A tyrosine on a loop of the target, a YdhG-like domain-containing protein from Actinomycetes, is the most distinctive residue of this site. The binder, a 118-residue nanobody, surrounds it with framework and CDR side chains. All structures and outcomes here are computed predictions, not laboratory measurements.

Target: MSEKTMTVNEYLDGVDPDFRTELERIRKLVIELVPSVEESMSYRMPTLKYKDRALVYFTASKKHMSFYPSSWAIDEFKDRLQGYKTSAHAIQFTLDKPLPTELIEDLVLFHKRQIDEDRH

Starting binder: EVQLVESGGRLVRTGGSLRLSCAASGSTISNYNLGWFRQAPGKEREVVAIILIGLNAIWHADFVKGRFTISRDNAKNTVYLQMNSLKPEDTAVYYCAAERGSTSEMYWGQGTQVTVSS

Here is the predicted structure of the unmutated complex.
């Protein structure tokens, strides 16, 4: 039995309004940066796909938001991610300390380049 | 196309540990986003953990709080959920799921029951 597909808009409608505003900023920024991305939901998580591959995911919890630019991007940019709680997989952030526009762009373009080069 | 069969669900005491397995056949799991979901009586199915293949990344729901770990073994074509520090609230049917990244098509196992008692 297939699970009913939720849209990115529907996901965001269920998120804390302040977190929603911030995630919408990130969503718009990525779409403007990489206009060919396609939005979809993967396991109830919003993803932006580039060339049929996941470029990024973004989520909200009750206490924070998370941005998933790939483990490779996180590793490459670790010096610039000081001050954020990171794992090998995700960057956690809050309204107090949002991800700066330039950082998001650099993370996204790094992973996009890897997809273009058919790496990973 | 891919078929999934869960196993390992059983009755365990609060504080206990359990490892669920999901054997895949019909396709290699390396092409799929892989996940575990659960559904408790009277509640909607909810995502527990996901392997995001395109990002080399893992996501866990907040209620897991570090207690559960999803993993995979491509050679055995198997996905695992290691569950530690189990609570009665974790009682549910656990489902393995695979999503083909290119098409978003979802495939589900039939589920395995986990019951956590005091």
């Amino acid at each position: 039995m297939s699970e009913k597909t939720m849209t990115v808009n529907e996901y965001l409608d269920g998120v804390d309004p302040d977190f929603r505003t911030e995630l919408e900023r990130i969503r718009k920024l990525v779409i403007e940066l990489v206009p060919s991305v396609e939005e979809s939901m993967s396991y109830r998580m919003p993803t932006l796909k580039y060339k049929d591959r996941a470029l990024v995911y973004f989520t909200a919890s009750k206490k924070h938001m998370s941005f998933y630019p790939s483990s490779w991007a996180i590793d490459e940019f670790k010096d610039r991610l000081q001050g954020y709680k990171t794992s090998a997989h995700a960057i956690q952030f809050t309204l107090d300390k949002p991800l700066p526009t330039e950082l998001i762009e650099d993370l996204v373009l790094f992973h996009k380049r890897q997809i273009d080069e058919d790496r990973h | 196309e891919v078929q999934l069969v869960e196993s390992g669900g059983r009755l365990v005491r609060t504080g206990g540990s359990l490892r669920l397995s999901c054997a895949a056949s019909g396709s290699t799991i390396s092409n799929y986003n892989l996940g575990w979901f659960r559904q408790a009586p009277g509640k909607e199915r909810e995502v527990v953990a996901i392997i995001l293949i395109g990002l080399n990344a893992i996501w866990h729901a907040d209620f897991v709080k570090g207690r559960f770990t999803i993993s995979r073994d491509n050679a055995k074509n198997t996905v695992y959920l290691q569950m530690n520090s189990l609570k009665p609230e974790d009682t549910a049917v656990y489902y393995c799921a695979a999503e083909r990244g290119s098409t978003s098509e979802m495939y589900w196992g039939q589920g395995t029951q986990v019951t956590v008692s005091s």

That tyrosine is Tyr43. Numbering runs sequentially along each chain, not by an antibody scheme. Each mutant carries swaps in the binder and is compared with the parent sequence, the best design up to that point.

## Mutant 1

How would I50D+A98D change the binder's engagement with the target?

Prediction: It weakens engagement. In the parent sequence, Ile50 of CDR2 rests against target Tyr43, and Ala98 of CDR3 grazes it. The mutant cannot be placed reliably, perhaps because burying carboxylates beside an aromatic ring is costly.

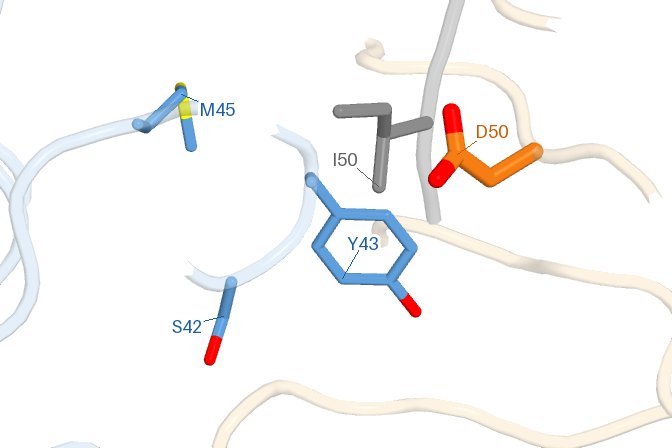
I50D beside target Ser42, Tyr43 and Met45, with the old side chain gray, the new one orange and the target's residues blue. Only one of the repeated predictions is pictured each time, with dashes for its possible hydrogen bonds; the description keeps to bonds found in a majority of the models.

## Mutant 2

Does L55I+A97V favour or disfavour binding to the target?

Prediction: It favours modelled binding, and both swaps carry forward. In CDR2, Ile55 keeps leucine's contacts with target Ala54, Tyr57, Tyr68 and Ser70 and its backbone hydrogen bond to Ser71, but loses Val56. In CDR3, Val97 only brushes target Tyr43, where alanine made a backbone hydrogen bond. Binder Leu52 gains contact with target Met45, while binder Asn33 and Ile58 lose hydrogen bonds. Better nonpolar fit may outweigh these losses, though neither swap is isolated.

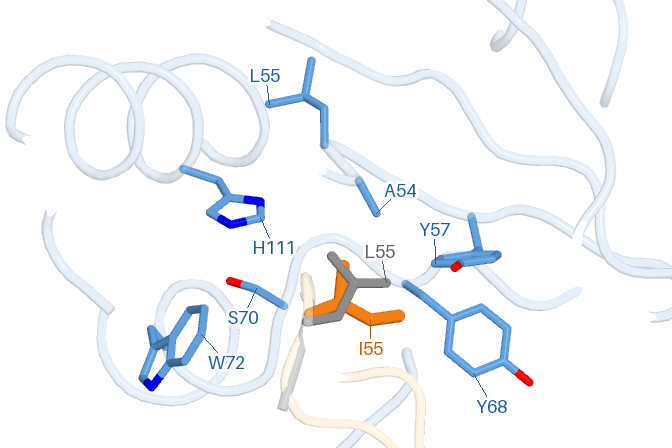
L55I among target Ala54, Tyr57, Tyr68 and Ser70.

## Mutant 3

Which label fits I55T: beneficial, detrimental or neutral?

Prediction: Strongly detrimental. Binder Ile55 fills a largely nonpolar patch formed by target Ala54, Tyr57, Tyr68 and Ser70. With threonine, no dependable complex emerges. It branches like isoleucine but is shorter and carries a hydroxyl, so it probably fills the patch poorly.

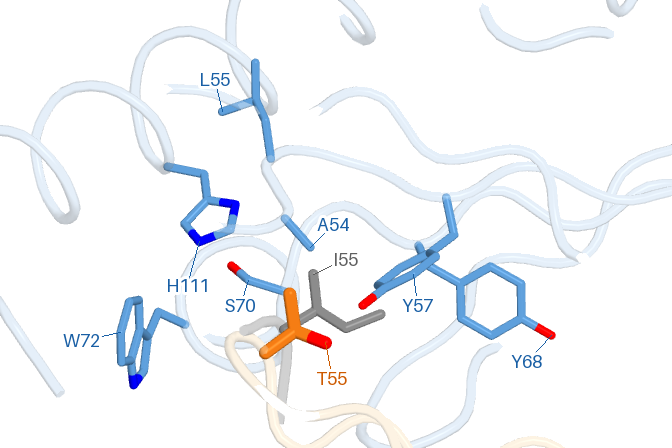
I55T with target Ala54, Tyr57, Tyr68 and Ser70.

## Mutant 4

What happens to binding in the N56D+I58D mutant?

Prediction: It is expected to fall sharply. In CDR2, Asn56 hydrogen-bonds to target Ser71 and His89 and lies against Trp72, while Ile58 skims His89. The mutant's position is uncertain. Aspartate lacks the amide's hydrogen-bond donor, and two nearby negative charges may be hard to accommodate.

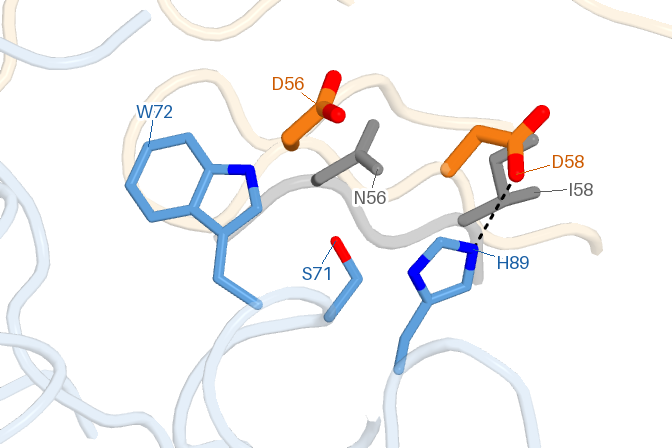
N56D+I58D near target Ser71, Trp72 and His89.

## Mutant 5

If N33E+I55L went into the binder, would the complex be more or less stable?

Prediction: Much less stable in the model. Asn33 of CDR1 lightly touches target Ser42 and Tyr57, and binder Ile55 occupies its nonpolar patch. The mutant has no trustworthy arrangement. Since leucine sits in that patch in the starting binder, the longer, charged Glu33 is the likelier cause, although it is not tested alone.

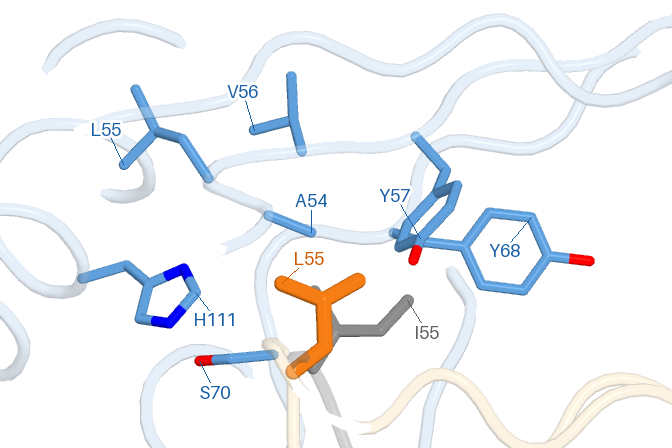
I55L among target Ala54, Val56, Tyr57, Tyr68 and Ser70.

## Mutant 6

Does I50L+N56G make this binder stickier to the target?

Prediction: No, it is computed to be far less sticky. Binder Ile50 meets target Tyr43 and binder Asn56 meets Ser71 and Trp72, but the mutant finds no convincing fit. Glycine removes a hydrogen-bonding side chain, and leucine shifts a branch point beside the tyrosine. Either could matter.

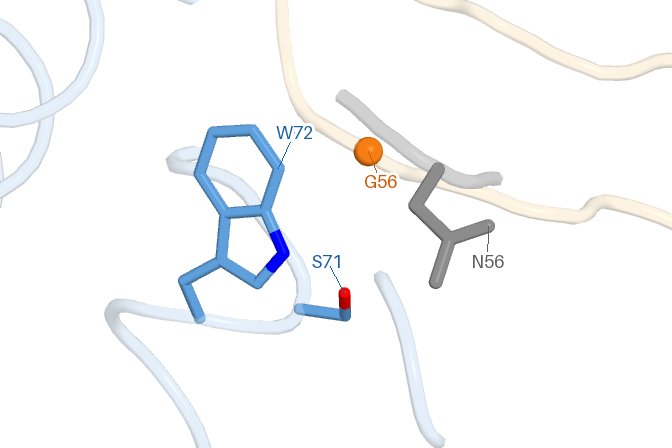
N56G beside target Ser71 and Trp72.

## Mutant 7

How would S104L alter engagement with the target?

Prediction: It strengthens modelled engagement and joins the parent sequence. In CDR3, Ser104 hydrogen-bonds to target Lys49, whereas Leu104 leans on target Ser42. New hydrogen bonds link binder Ile58, Glu99 and Ser102 to target His89, Tyr43 and Lys49, respectively, though Ser102 loses touch with target Asp52. The gain may come as much from the loop settling differently as from leucine itself.

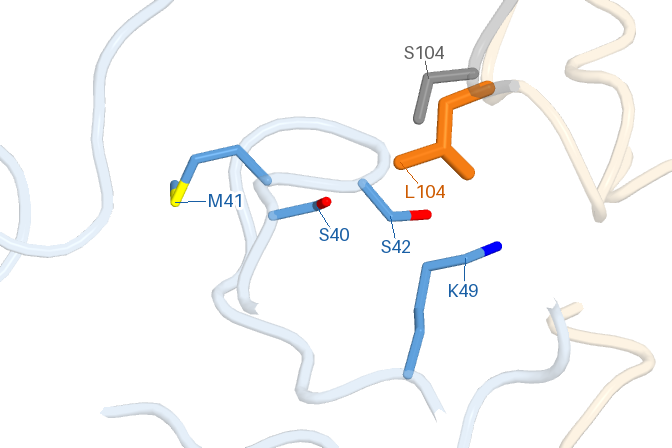
S104L near target Ser40, Met41, Ser42 and Lys49.

## Mutant 8

Is binding favoured or disfavoured by G35L+A57H?

Prediction: It is heavily disfavoured in the model. Gly35 of CDR1 hydrogen-bonds through its backbone to target Tyr43, and Ala57 of CDR2 sits against target His89. The new contacts cannot be read with confidence. Both swaps add bulk where a small residue lies close to the target, so crowding is plausible.

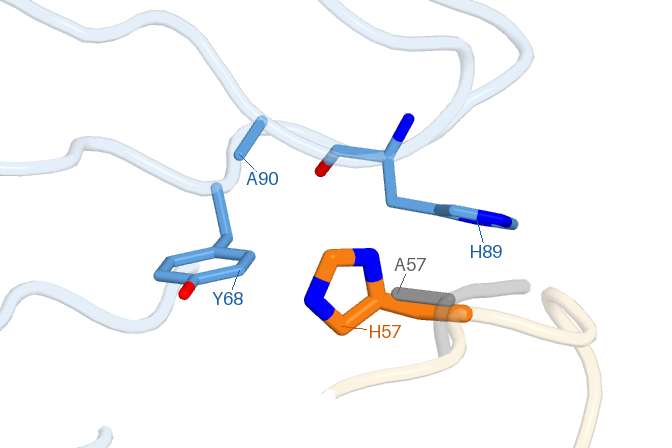
A57H, overlaid on the parent sequence's pose, with target Tyr68, His89 and Ala90.

## Mutant 9

Is L34D+L104N beneficial, detrimental or neutral?

Prediction: Beneficial, and both swaps are kept. Binder Asn104 trades leucine's contact with target Ser42 for hydrogen bonds to Ser40 and Lys49, and binder Ser102 regains target Asp52. Position 34 in CDR1 only grazes target Tyr43, before and after. An amide seems well suited to these polar strand residues, but a contribution from Asp34 cannot be excluded.

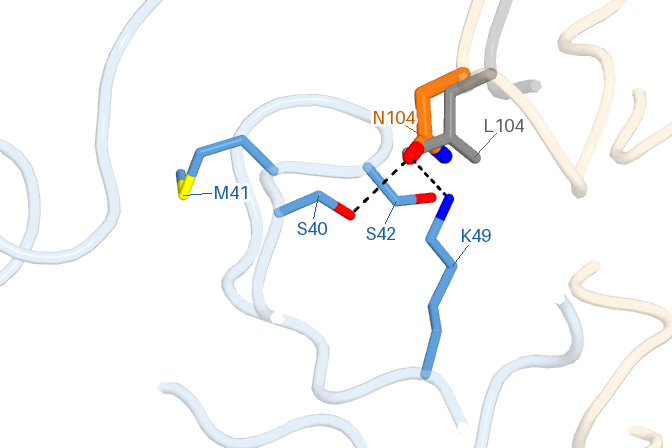
L104N near target Ser40, Met41, Ser42 and Lys49.

## Mutant 10

What happens to binding with N33D?

Prediction: It likely goes down. Binder Asp33 keeps asparagine's backbone hydrogen bond to target Tyr43 but no longer lies snugly against that residue. Binder Ser102 also loses its backbone bond to target Lys49. Asparagine and aspartate are nearly the same shape, which points to the added charge or the missing amide donor.

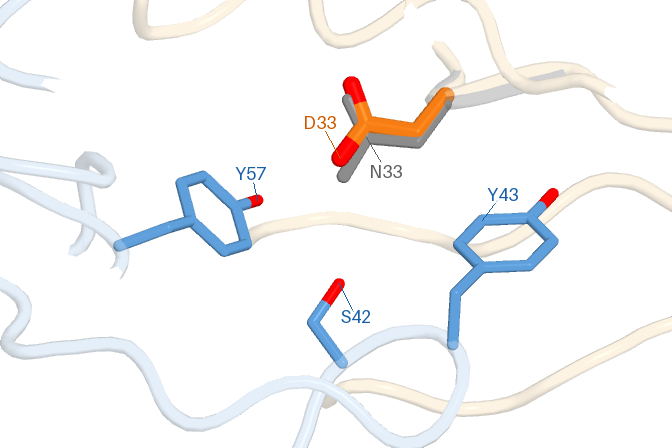
N33D with target Ser42, Tyr43 and Tyr57.

## Mutant 11

Would G35M+M106V leave the complex more or less stable?

Prediction: Far less stable, as modelled. Binder Gly35 bonds to target Tyr43 through its backbone, and Met106 of CDR3 presses against the same residue. No reliable placement remains. Methionine at 35 may crowd the tyrosine, while valine at 106 may be too short to reach it.

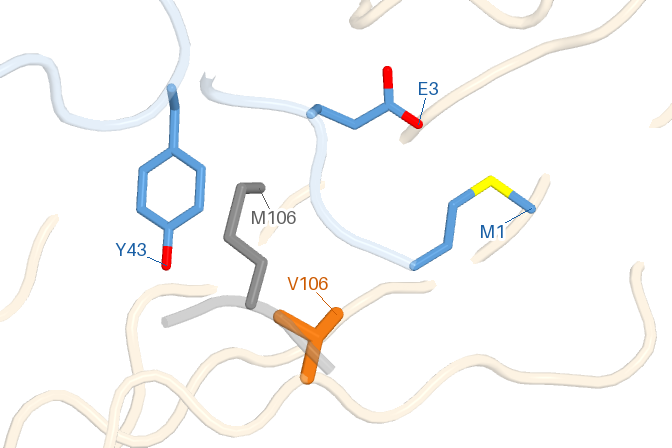
M106V with target Met1, Glu3 and Tyr43.

## Mutant 12

Is the binder stickier with I50T+V97I?

Prediction: No, it is expected to be much less sticky. In the parent sequence, Ile50 and Val97 both touch target Tyr43, and Val97 adds a backbone hydrogen bond. The mutant's contacts are unresolved. A polar hydroxyl at 50 or an extra carbon at 97 could upset a close fit around the ring.

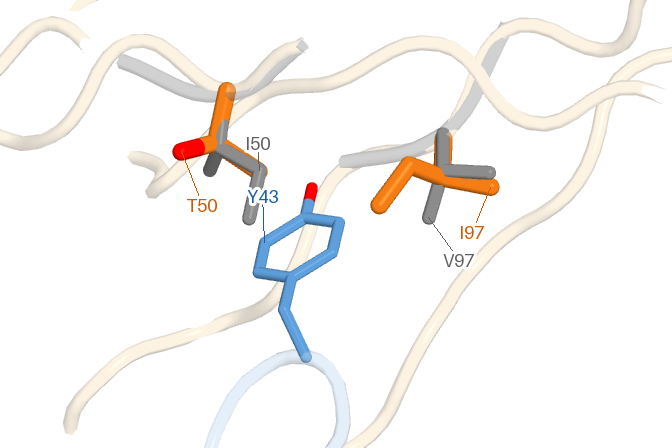
I50T+V97I, overlaid on the parent sequence's pose, around target Tyr43.

## Mutant 13

How would engagement change with G35Y+G101D?

Prediction: It weakens greatly. Binder Tyr35 replaces glycine's backbone bond to target Tyr43 with packing there and a hydrogen bond to Ser42. In CDR3, Asp101 keeps glycine's backbone bond to target Lys49 and adds a bond to the backbone of Ala54. However, binder Asn33 loses its hydrogen bond to Tyr43, and Ile50 and Val97 lose their packing against it. The bulky new ring probably disrupts that pocket, at a cost the new contacts do not repay.

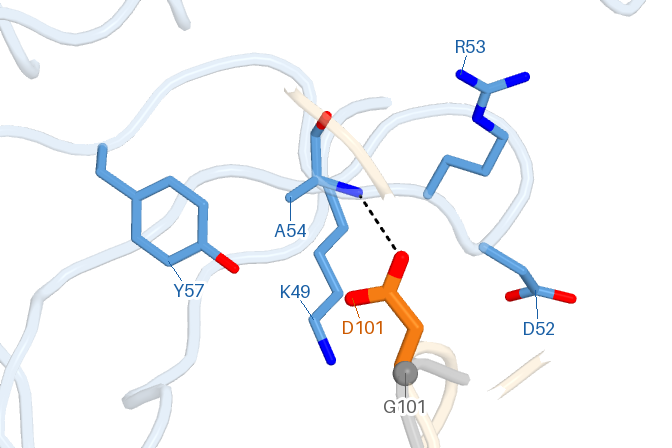
G101D near target Lys49, Asp52, Arg53 and Ala54.

## Mutant 14

Does N33R+S102I favour or disfavour binding?

Prediction: It strongly disfavours modelled binding. Binder Asn33 touches and hydrogen-bonds to target Tyr43, while Ser102 of CDR3 meets target Lys49 and Asp52. The mutant settles into no clear position. Arginine may be too long for its site, and isoleucine may suit charged neighbours poorly.

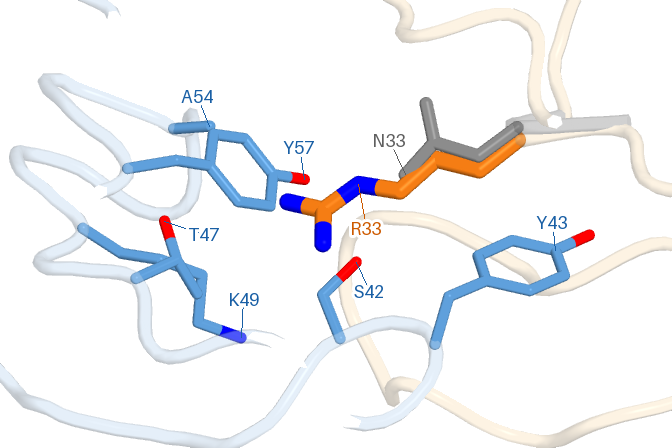
N33R, overlaid on the parent sequence's pose, with target Ser42, Tyr43, Lys49 and Tyr57.

## Mutant 15

Should N33H+A98L be labelled beneficial, detrimental or neutral?

Prediction: Severely detrimental. Binder Asn33 sits against target Tyr43 with a backbone hydrogen bond, and Ala98 makes only glancing contact. Both replacements are larger and might distort the tyrosine's surroundings, but without a credible complex the contacts cannot settle the cause.

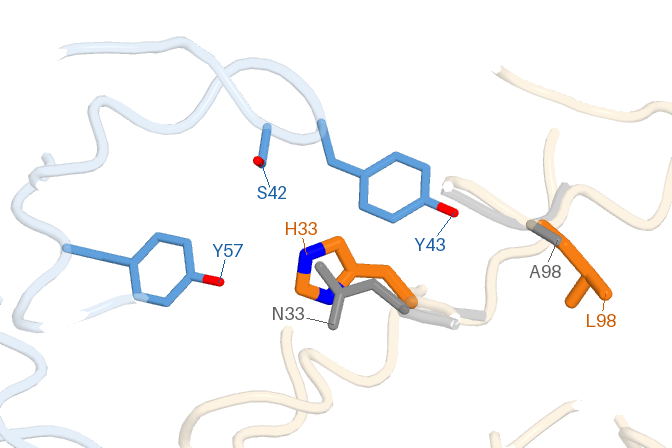
N33H+A98L with target Ser42, Tyr43 and Tyr57.

## Mutant 16

What becomes of binding in the L52M+I55V mutant?

Prediction: It is expected to drop steeply. Leu52 and Ile55 of CDR2 both rest on target Tyr57, with Ile55 also covering the surrounding patch. The mutant cannot be positioned with confidence. Both swaps stay nonpolar, which suggests that shape matters too: valine is a carbon smaller, and methionine is unbranched and more flexible.

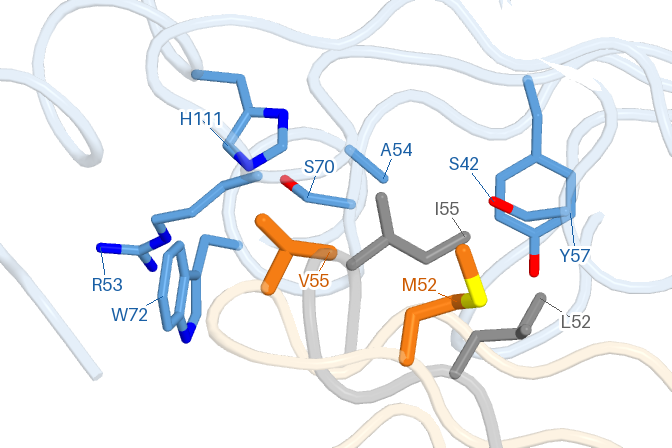
L52M+I55V near target Ala54, Tyr57 and Ser70.

## Mutant 17

With N56V in the binder, would the complex be more or less stable?

Prediction: Much less stable, as computed. Binder Asn56 hydrogen-bonds to target Ser71 through both backbone and side chain, and lies against Trp72. Valine yields no dependable fit. Its side chain cannot hydrogen-bond, and its branching may also strain the CDR2 turn.

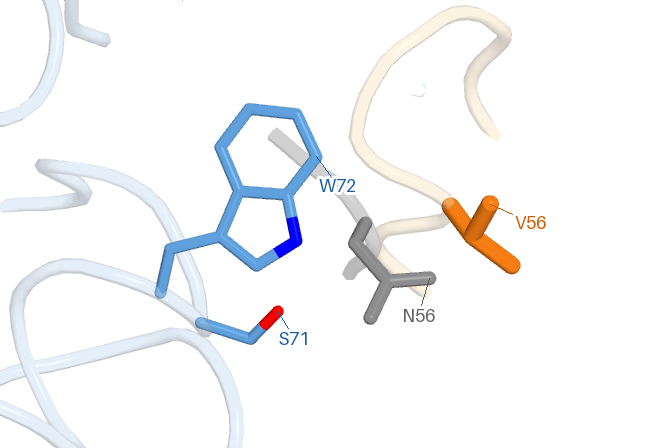
N56V beside target Ser71 and Trp72.

## Mutant 18

Does I50V+Y107G make the binder stickier?

Prediction: Yes, stickier in the model, and both swaps are kept. Binder Val50 touches target Tyr43 just as isoleucine does. Position 107 in CDR3 has no lasting target contact as either residue, but neighbouring Met106 gains one with target Glu3. Valine may ease the fit, or glycine may let the loop adjust; the contacts do not separate the two.

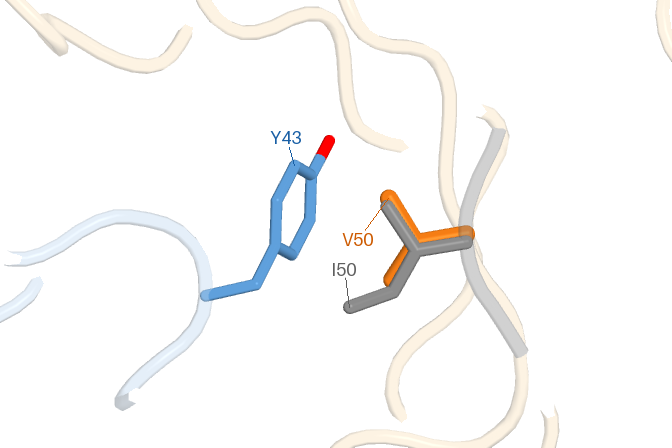
I50V beside target Tyr43.

## The top-ranked design

Mutant 18 is the best of the series and is predicted to be far better than the starting binder, from which it differs by L34D+I50V+L55I+A97V+S104N+Y107G.

Final binder: EVQLVESGGRLVRTGGSLRLSCAASGSTISNYNDGWFRQAPGKEREVVAVILIGINAIWHADFVKGRFTISRDNAKNTVYLQMNSLKPEDTAVYYCVAERGSTNEMGWGQGTQVTVSS

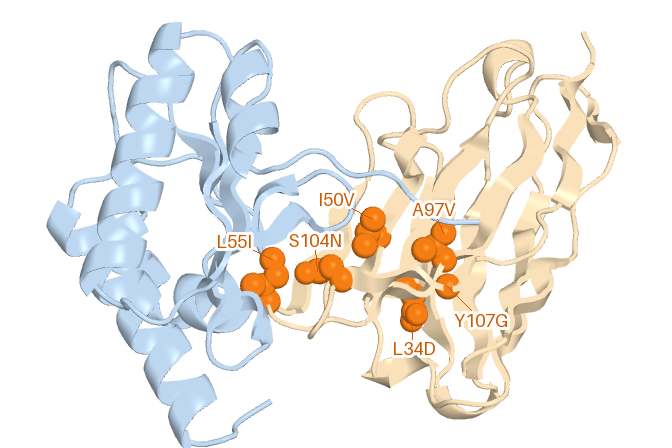
The whole final complex, with the target pale blue, the binder pale orange and the side chains that differ from the start as orange spheres.

## What this target wants

The predictions favour a close, mostly nonpolar pocket for target Tyr43, lined by binder Phe37, Val47, Val50, Val97 and Met106, with hydrogen bonds from Glu99 and the backbones of Asn33, Gly35 and Val97. Asparagine fares best at 33, and every mutant with added bulk at 35 or a polar residue at 50 ranks lower, though those all carry a second swap.

In CDR2, they favour isoleucine at 55 for the patch around target Tyr57 and Tyr68, and asparagine at 56 for target Ser71 and Trp72. Binder Leu52, Ala57 and Trp59 supply nonpolar support. In CDR3, they favour hydrogen bonds to target Lys49 from the backbones of Gly101 and Ser102, with an amide at 104 reaching both Lys49 and Ser40.

The changes to avoid, on these predictions, are crowding the tyrosine pocket, placing a charge at binder position 33, shrinking Ile55 and removing the amide of Asn56.